# Recognizing a DUF2267 domain with a helical minibinder

A surface that mixes hydrocarbon with charge poses a double problem: a binder must cover the nonpolar groups without leaving buried charges unpaired. This site, on a DUF2267 domain-containing protein from Cyanobacteriota, has a leucine-rich helix, a proline-containing loop and a scattering of acidic and basic side chains. An 87-residue minibinder meets it with its first and third helices.

Target sequence: MAGVTINDSQKDFLEQIMQKANFPDIYDARDTTVVVFRTMRDMMTTEASDRIEAAFSNDGIAKLWRDDNVIVRLLSRLRPPLKIESEVFMRRIAQEASVPKDVTPQGVVIAVFSTVRDELPSDIVKEISGYLPEGIKILWEQL

Starting binder: SSERFDILIRVAKKLVGEEPRRLGLSPEKIKEIERELNEELEKLREEYKKAEGDEEAQYEVWYKLMDYVRKILRRIEELANEQRENQ

Predicted starting complex, target first:
């Protein structure tokens, strides 16, 4: 799907991330946000991921949370939740996201985390903390 | 488990392997992609077996598998788009 668009319901959310992480444009922020969400989902059961998706009142953000190729989504239901250490988590974001020179992987994670937490119920925020590796959990819990 | 990984390999071969034909790629490209897909998936299956008893290494192979599936599907879509543009 070339030229993926950002719908109106996603715009304010992604603009906050762009500003917080110092992305040069909103499409870079969107692509990187999807990578962060995918890395988080990889550490969860399908049931947990589905529950988090359903907890977003903003459907545009829910679509970002679940964003992946449909075949990949089907296959993901067959794999176990992965145990990813904090350093691996950050490396995957640095490698898979086209992170611009003046943007850091840690800054991206902080920007995505602080922005997405405002979109979720407190019980879901607490549940997510339990899936994250210690160094990433600290970032999640601080903001 | 080894059985779960093997099941996912088989399902991936089927679902991903059908995409070149579904998207109308040339017979030559269909064969090329099928060969590459089968080779990479078998390599990952062997890597998973070698990682037996090493839980962290096995998790890395699961990640590599999902990453590869994402990449080959993107490549297939790009090839289909290029084919349409060439009219």
């Amino acid at each position: 799907m070339a030229g993926v668009t950002i719908n109106d319901s996603q715009k304010d959310f992604l603009e906050q991330i762009m500003q917080k992480a110092n992305f040069p444009d909103i499409y870079d922020a969107r692509d990187t946000t999807v990578v962060v969400f995918r890395t988080m989902r990889d550490m969860m059961t399908t049931e947990a991921s589905d529950r988090i998706e359903a907890a977003f009142s903003n459907d545009g953000i829910a679509k970002l949370w679940r964003d992946d190729n449909v075949i990949v989504r089907l296959l993901s239901r067959l794999r176990p939740p992965l145990k990813i250490e904090s350093e691996v988590f950050m490396r995957r974001i640095a490698q898979e996201a086209s992170v611009p020179k003046d943007v850091t992987p840690q800054g991206v994670v902080i920007a995505v985390f602080s922005t997405v937490r405002d979109e979720l119920p407190s019980d879901i925020v607490k549940e997510i903390s339990g899936y994250l590796p210690e160094g990433i959990k600290i970032l999640w819990e601080q903001l | 488990s080894s059985e779960r990984f093997d099941i996912l390999i088989r399902v991936a071969k089927k679902l991903v392997g059908e995409e070149p034909r579904r998207l109308g790629l040339s017979p030559e490209k269909i064969k090329e992609i099928e060969r590459e897909l089968n080779e990479e998936l078998e390599k990952l299956r062997e890597e998973y077996k070698k990682a037996e008893g090493d839980e962290e290494a096995q998790y890395e192979v699961w990640y590599k598998l999902m990453d590869y599936v994402r990449k080959i599907l993107r490549r297939i879509e790009e090839l289909a788009n290029e084919q349409r543009e060439n009219q």

All structures and binding outcomes here are computed, and none has been measured. Each mutant is made from, and compared with, the best design so far, called the parent.

## 1. Positions 15, 59 and 69

If the binder takes on L to Q at position 15, Y to W at 59 and V to H at 69, its engagement with the target will likely be severely impaired. In the parent, L15 rests on target I71, Y59 on target L82 and K83, and V69 on target L75. The mutant has no reliably modelled pose. Polar groups facing hydrocarbon, or a bulkier ring beside the loop, could each be responsible.

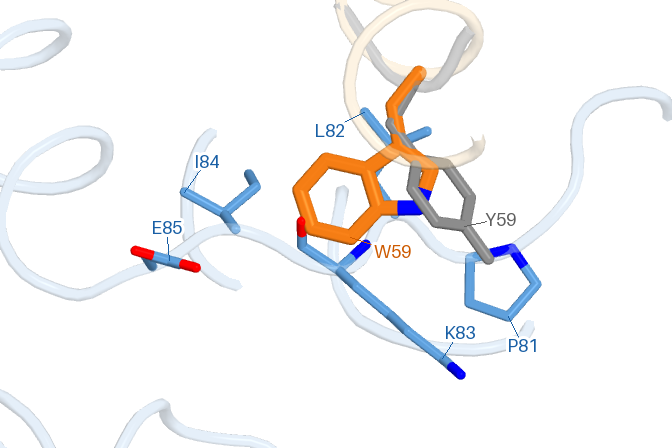
Y to W at position 59, laid onto the parent's pose near target L82 and K83, with the old side chain gray, the new one orange and target residues blue. Only one of the repeated predictions is pictured each time, with dashes for its possible hydrogen bonds; some don't hold up in repeat predictions, and the text doesn't count them.

## 2. Positions 8 and 15

The binder bearing L to K at position 8 and L to I at 15 is predicted to engage the target far less tightly than the parent does. Again no dependable pose emerges. Binder L8 normally lies against target L75, L78 and R79, where lysine would bring positive charge among leucines and beside an arginine. That seems a likelier cause than the conservative replacement facing target I71.

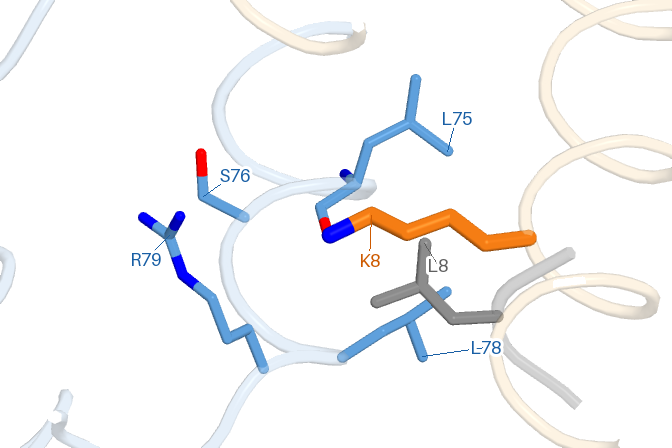
L to K at position 8, with target L75, L78 and R79.

## 3. Positions 4, 59 and 62

The complex formed with the binder bearing R to Q at position 4, Y to S at 59 and W to Y at 62 is likely tighter than the parent's. Binder S59 still touches target L82 and adds a hydrogen bond to the backbone of target K83, which binder E55 now also contacts. Y62 covers target R79, P80 and L82, as tryptophan did. Q4 keeps target P80 but loses a hydrogen bond to the target L78 backbone. Smaller side chains may fit this loop better, though their contributions are not separated here. This mutant becomes the parent.

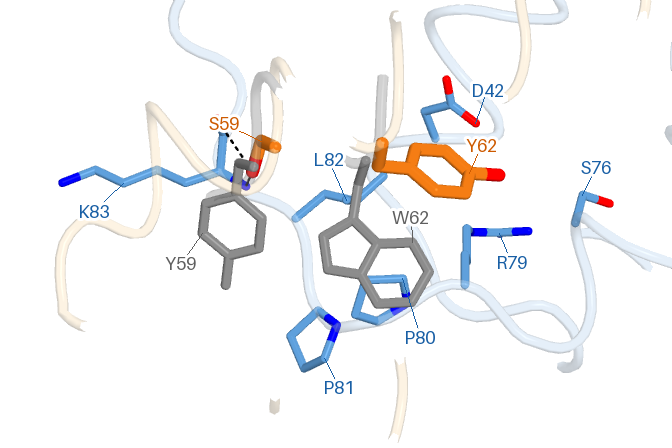
W to Y at position 62 and Y to S at 59, with target R79, P80, L82 and K83.

## 4. Positions 4 and 12

With Q to R at position 4 and A to V at 12, engagement will likely be preserved. Binder R4 regains its hydrogen bond to the target L78 backbone, and V12 touches target L75, as alanine does. Neither the restored bond nor the added bulk brings an evident benefit, and the parent stays.

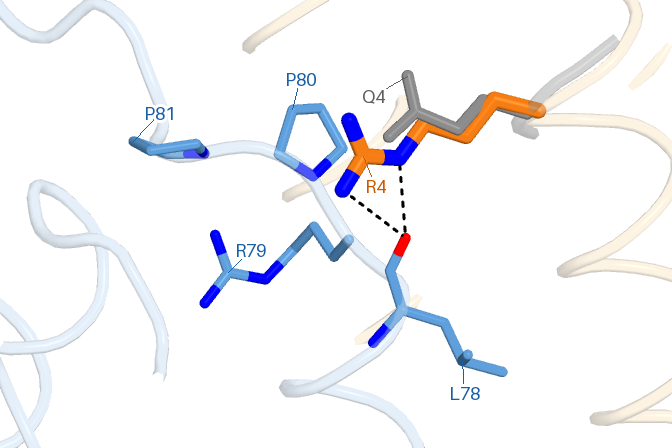
Q to R at position 4, with target L78, R79 and P80.

## 5. Positions 5 and 70

The binder bearing F to Y at position 5 and R to E at 70 is expected to bind much less tightly than the parent. Position 5 has no persistent target contact in either form. Binder R70 forms a salt bridge with target D68 and lies against target V72 and R38, despite the latter's like charge. E70 pairs with R38 but gives up D68 and V72, apparently a poor exchange.

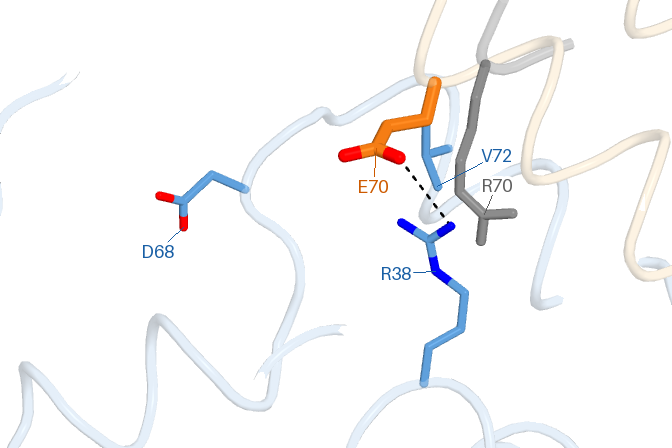
R to E at position 70, with target R38, D68 and V72.

## 6. Positions 48 and 60

The complex with Y to L at position 48 and E to D at 60 is likely looser than the parent's. Binder Y48, on the second helix, touches target P80, while E60 forms salt bridges with target R91 and R92. Neither replacement keeps a steady contact. Aspartate has the same charge but is one methylene shorter, so reach may matter, although the lost ring could also account for the result.

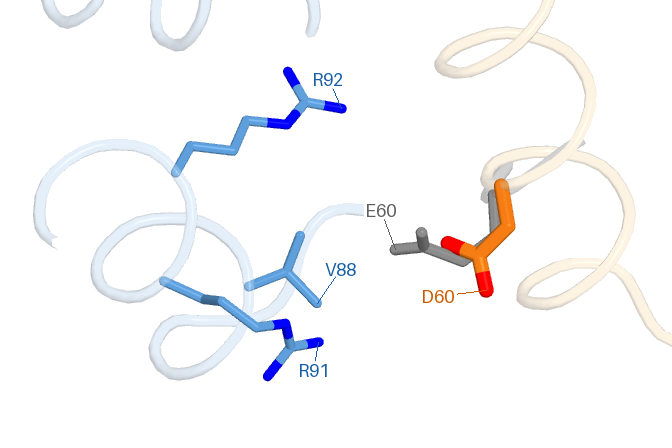
E to D at position 60, with target R91 and R92.

## 7. Positions 4 and 75

If the binder takes on Q to R at position 4 and R to K at 75, its engagement will likely be unchanged. Binder R4 hydrogen-bonds to the backbone of target L78 and R79, while position 75 stays out of steady contact. These exposed bonds may merely replace bonds to water. The parent is retained.

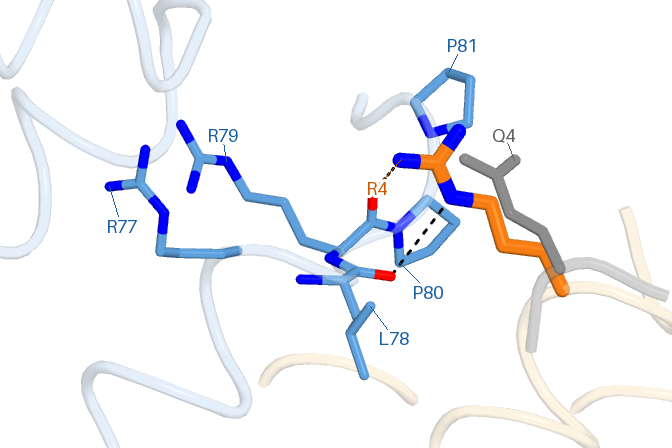
Q to R at position 4, with target L78, R79 and P80.

## 8. Positions 59 and 70

The binder bearing S to E at position 59 and R to V at 70 is predicted to engage far less tightly than the parent. Binder E59 touches target K83 but loses the backbone hydrogen bond and the contact with target L82. V70 still meets target R38 and V72 but cannot pair with target D68. That salt bridge is a suspect for the second time, though either replacement could contribute.

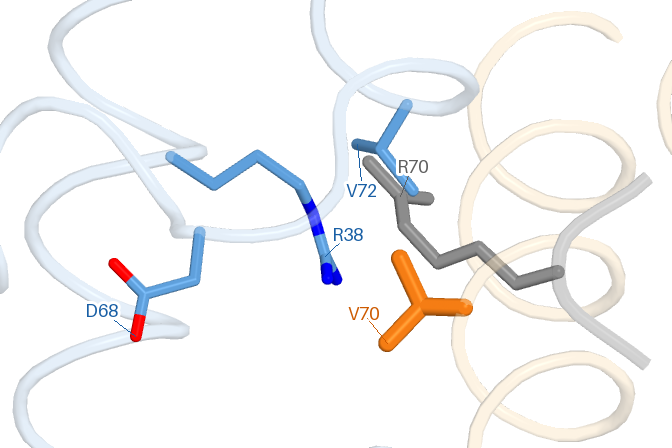
R to V at position 70, with target R38, D68 and V72.

## 9. Positions 66 and 73

The complex with M to R at position 66 and L to W at 73 is likely much looser than the parent's. Binder M66 sits against target V72, L75 and S76, and L73 against target N69 and I71. The mutant cannot be placed with confidence. Arginine may be repelled by nearby target arginines, or tryptophan may crowd the helix.

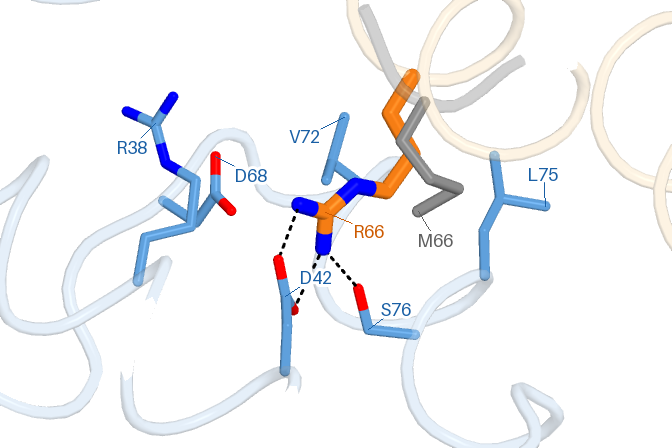
M to R at position 66, with target R38, V72, L75 and S76.

## 10. Positions 7 and 56

With I to L at position 7 and E to Y at 56, engagement will likely be enhanced. Binder E56 only grazes target K83, E85 and V88, whereas Y56 lies against K83 and E85. The ring plausibly covers their methylene groups while removing an acid from beside E85. Position 7 has no steady contact before or after, but binder Q4 gains a hydrogen bond to the target L78 backbone. Both replacements pass into the new parent.

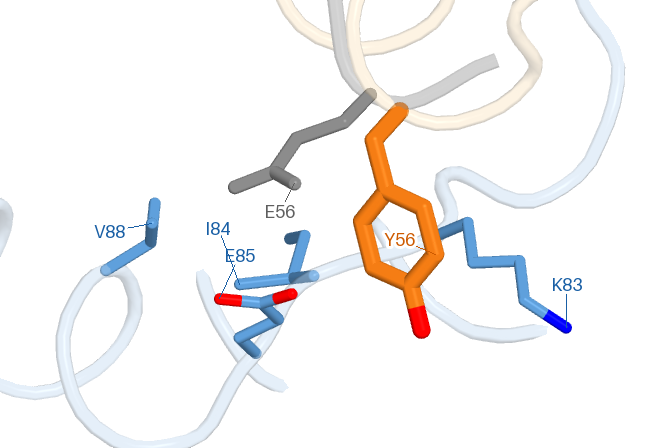
E to Y at position 56, with target K83, E85 and V88.

## 11. Positions 63 and 74

The binder bearing Y to R at position 63 and R to Q at 74 is expected to bind about as tightly as the parent. Binder Y63 rests on target R92 and E96 and hydrogen-bonds to the latter. R63 keeps only the R92 contact, and position 74 has no lasting partner either way. The bond to E96 therefore appears dispensable. The parent is unchanged.

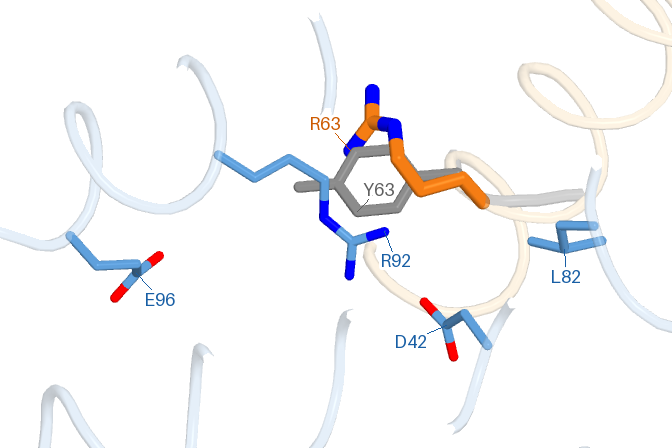
Y to R at position 63, with target R92 and E96.

## 12. Positions 8 and 66

The complex with L to V at position 8 and M to E at 66 is likely tighter than the parent's. Binder V8 keeps target L75 and L78 and adds target R79. E66 gives up L75 but retains target V72, hydrogen-bonds to target S76 and forms a salt bridge with R79. These partners may offset the nearby negative charge of target D42, and R79 could also explain why the mutant with arginine here fares badly. Neither replacement is tested alone, and both are carried forward.

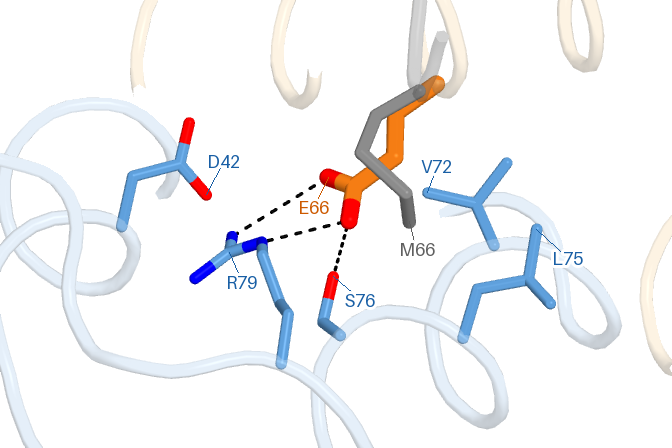
M to E at position 66, with target D42, V72, S76 and R79.

## 13. Positions 15 and 59

If the binder takes on L to H at position 15 and S to A at 59, its engagement will likely be preserved. Binder H15 keeps target I71 and adds target L74. A59 still meets target L82 and K83 without serine's hydrogen bond, suggesting that small size matters more than the hydroxyl. The parent stays.

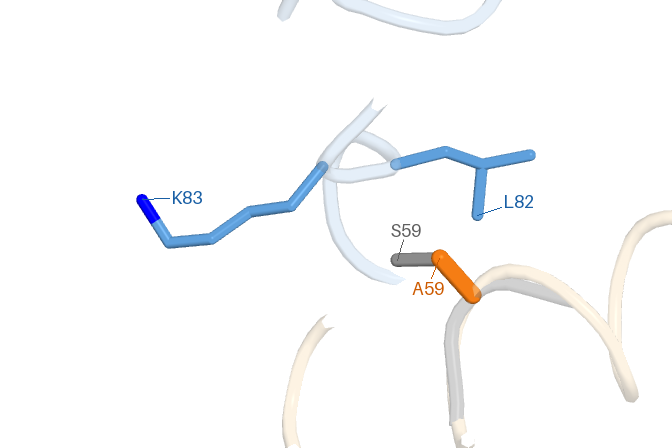
S to A at position 59, with target L82 and K83.

## 14. Positions 63 and 70

The binder bearing Y to D at position 63 and R to I at 70 is predicted to engage much less tightly than the parent. Binder D63 forms salt bridges with target R38, R79 and R92, but approaches target D42 and loses target E96. I70 keeps only target V72, and binder V8 leaves target L75 and R79. The new ion pairs apparently cannot make up for these losses, which again include the bridge to target D68.

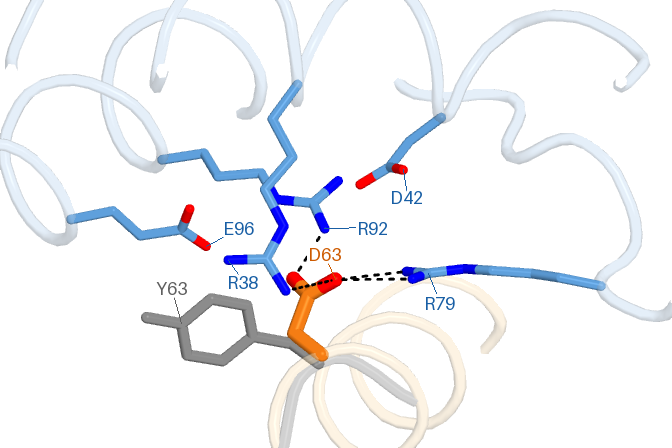
Y to D at position 63, with the parent laid onto the mutant's pose, beside target R38, D42, R79 and R92.

## 15. Positions 15 and 55

The complex with L to V at position 15 and E to D at 55 is likely no different in strength from the parent's. Binder V15 keeps target I71, and D55 retains target K83 while adding a salt bridge to it. Both positions seem to tolerate shortening, but the parent is kept.

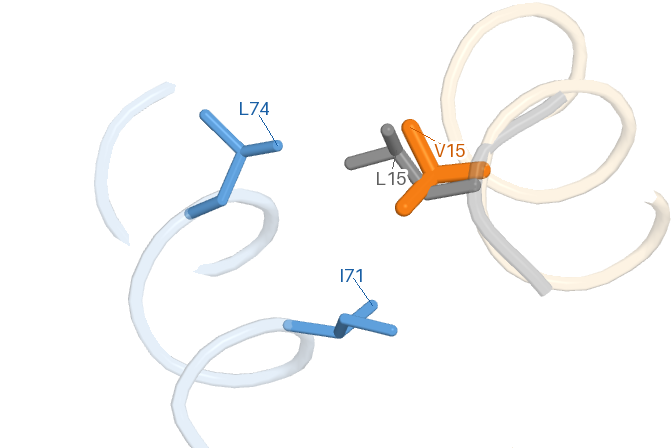
L to V at position 15, with target I71 and L74.

## 16. Positions 31 and 55

With K to R at position 31 and E to D at 55, engagement will likely remain the same. Binder position 31 has no steady target contact with either residue. D55 touches target K83, this time without a salt bridge, suggesting that the pairing is marginal. Neither replacement is adopted.

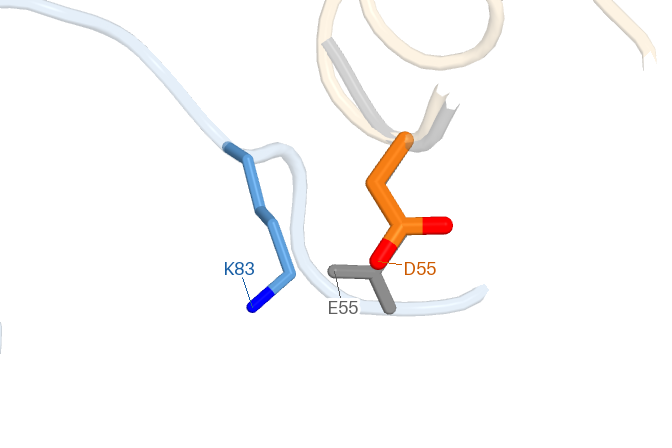
E to D at position 55, with target K83.

## 17. Positions 56, 62 and 69

The binder bearing Y to V at position 56, Y to R at 62 and V to F at 69 is expected to bind far less tightly than the parent. Binder V56 loses target K83 and E85. R62 keeps target P80 but loses target L82 and the like-charged R79, while F69 keeps target L75 but loses target V72. With packing eroded in several places, no single replacement can be blamed.

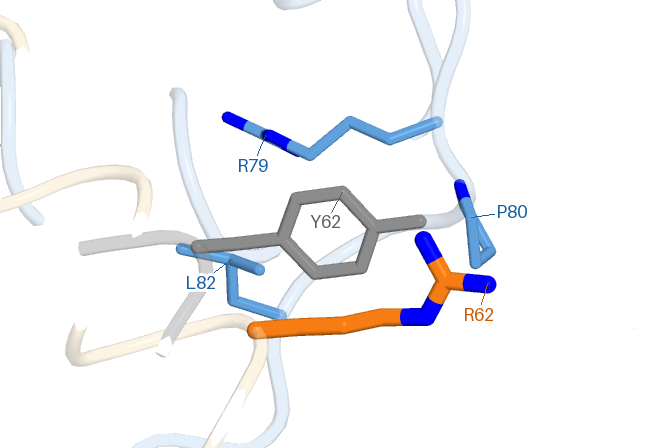
Y to R at position 62, with target R79, P80 and L82.

## What the target asks of a binder

The best design is mutant 12, predicted to bind far better than the starting binder, with a confidently modelled interface.

Final binder: SSEQFDLVIRVAKKLVGEEPRRLGLSPEKIKEIERELNEELEKLREEYKKAEGDEYAQSEVYYKLEDYVRKILRRIEELANEQRENQ

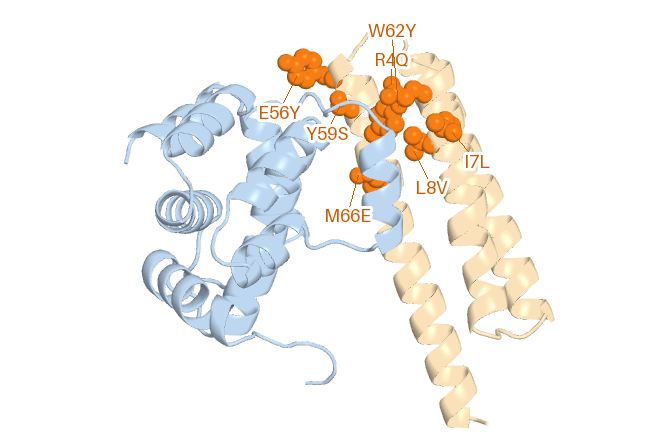
The final complex, with the target pale blue, the binder pale orange and side chains that differ from the start as orange spheres.

The predictions favor compact nonpolar side chains at binder positions 8, 11, 12 and 69, against the target helix around L75. Along the target loop from R79 to E85, they favor tyrosines at binder positions 56 and 62, with serine or alanine at 59.

They also favor well-placed charges: binder E60 reaching target R92, E66 meeting target S76 and R79, and R70 pairing with target D68. Every mutant lacking R70 is predicted to bind far worse, although each carries a second replacement.

Binder positions 4, 15 and 55 accept some variation, and 63 accepts arginine as well as tyrosine. Judging from combined replacements, the features to avoid are positive charge at 8, 62 or 66, larger residues at 59 or 69, tryptophan at 73, and aspartate at 60 or 63. An extra hydrogen bond or salt bridge does not by itself ensure tighter predicted binding.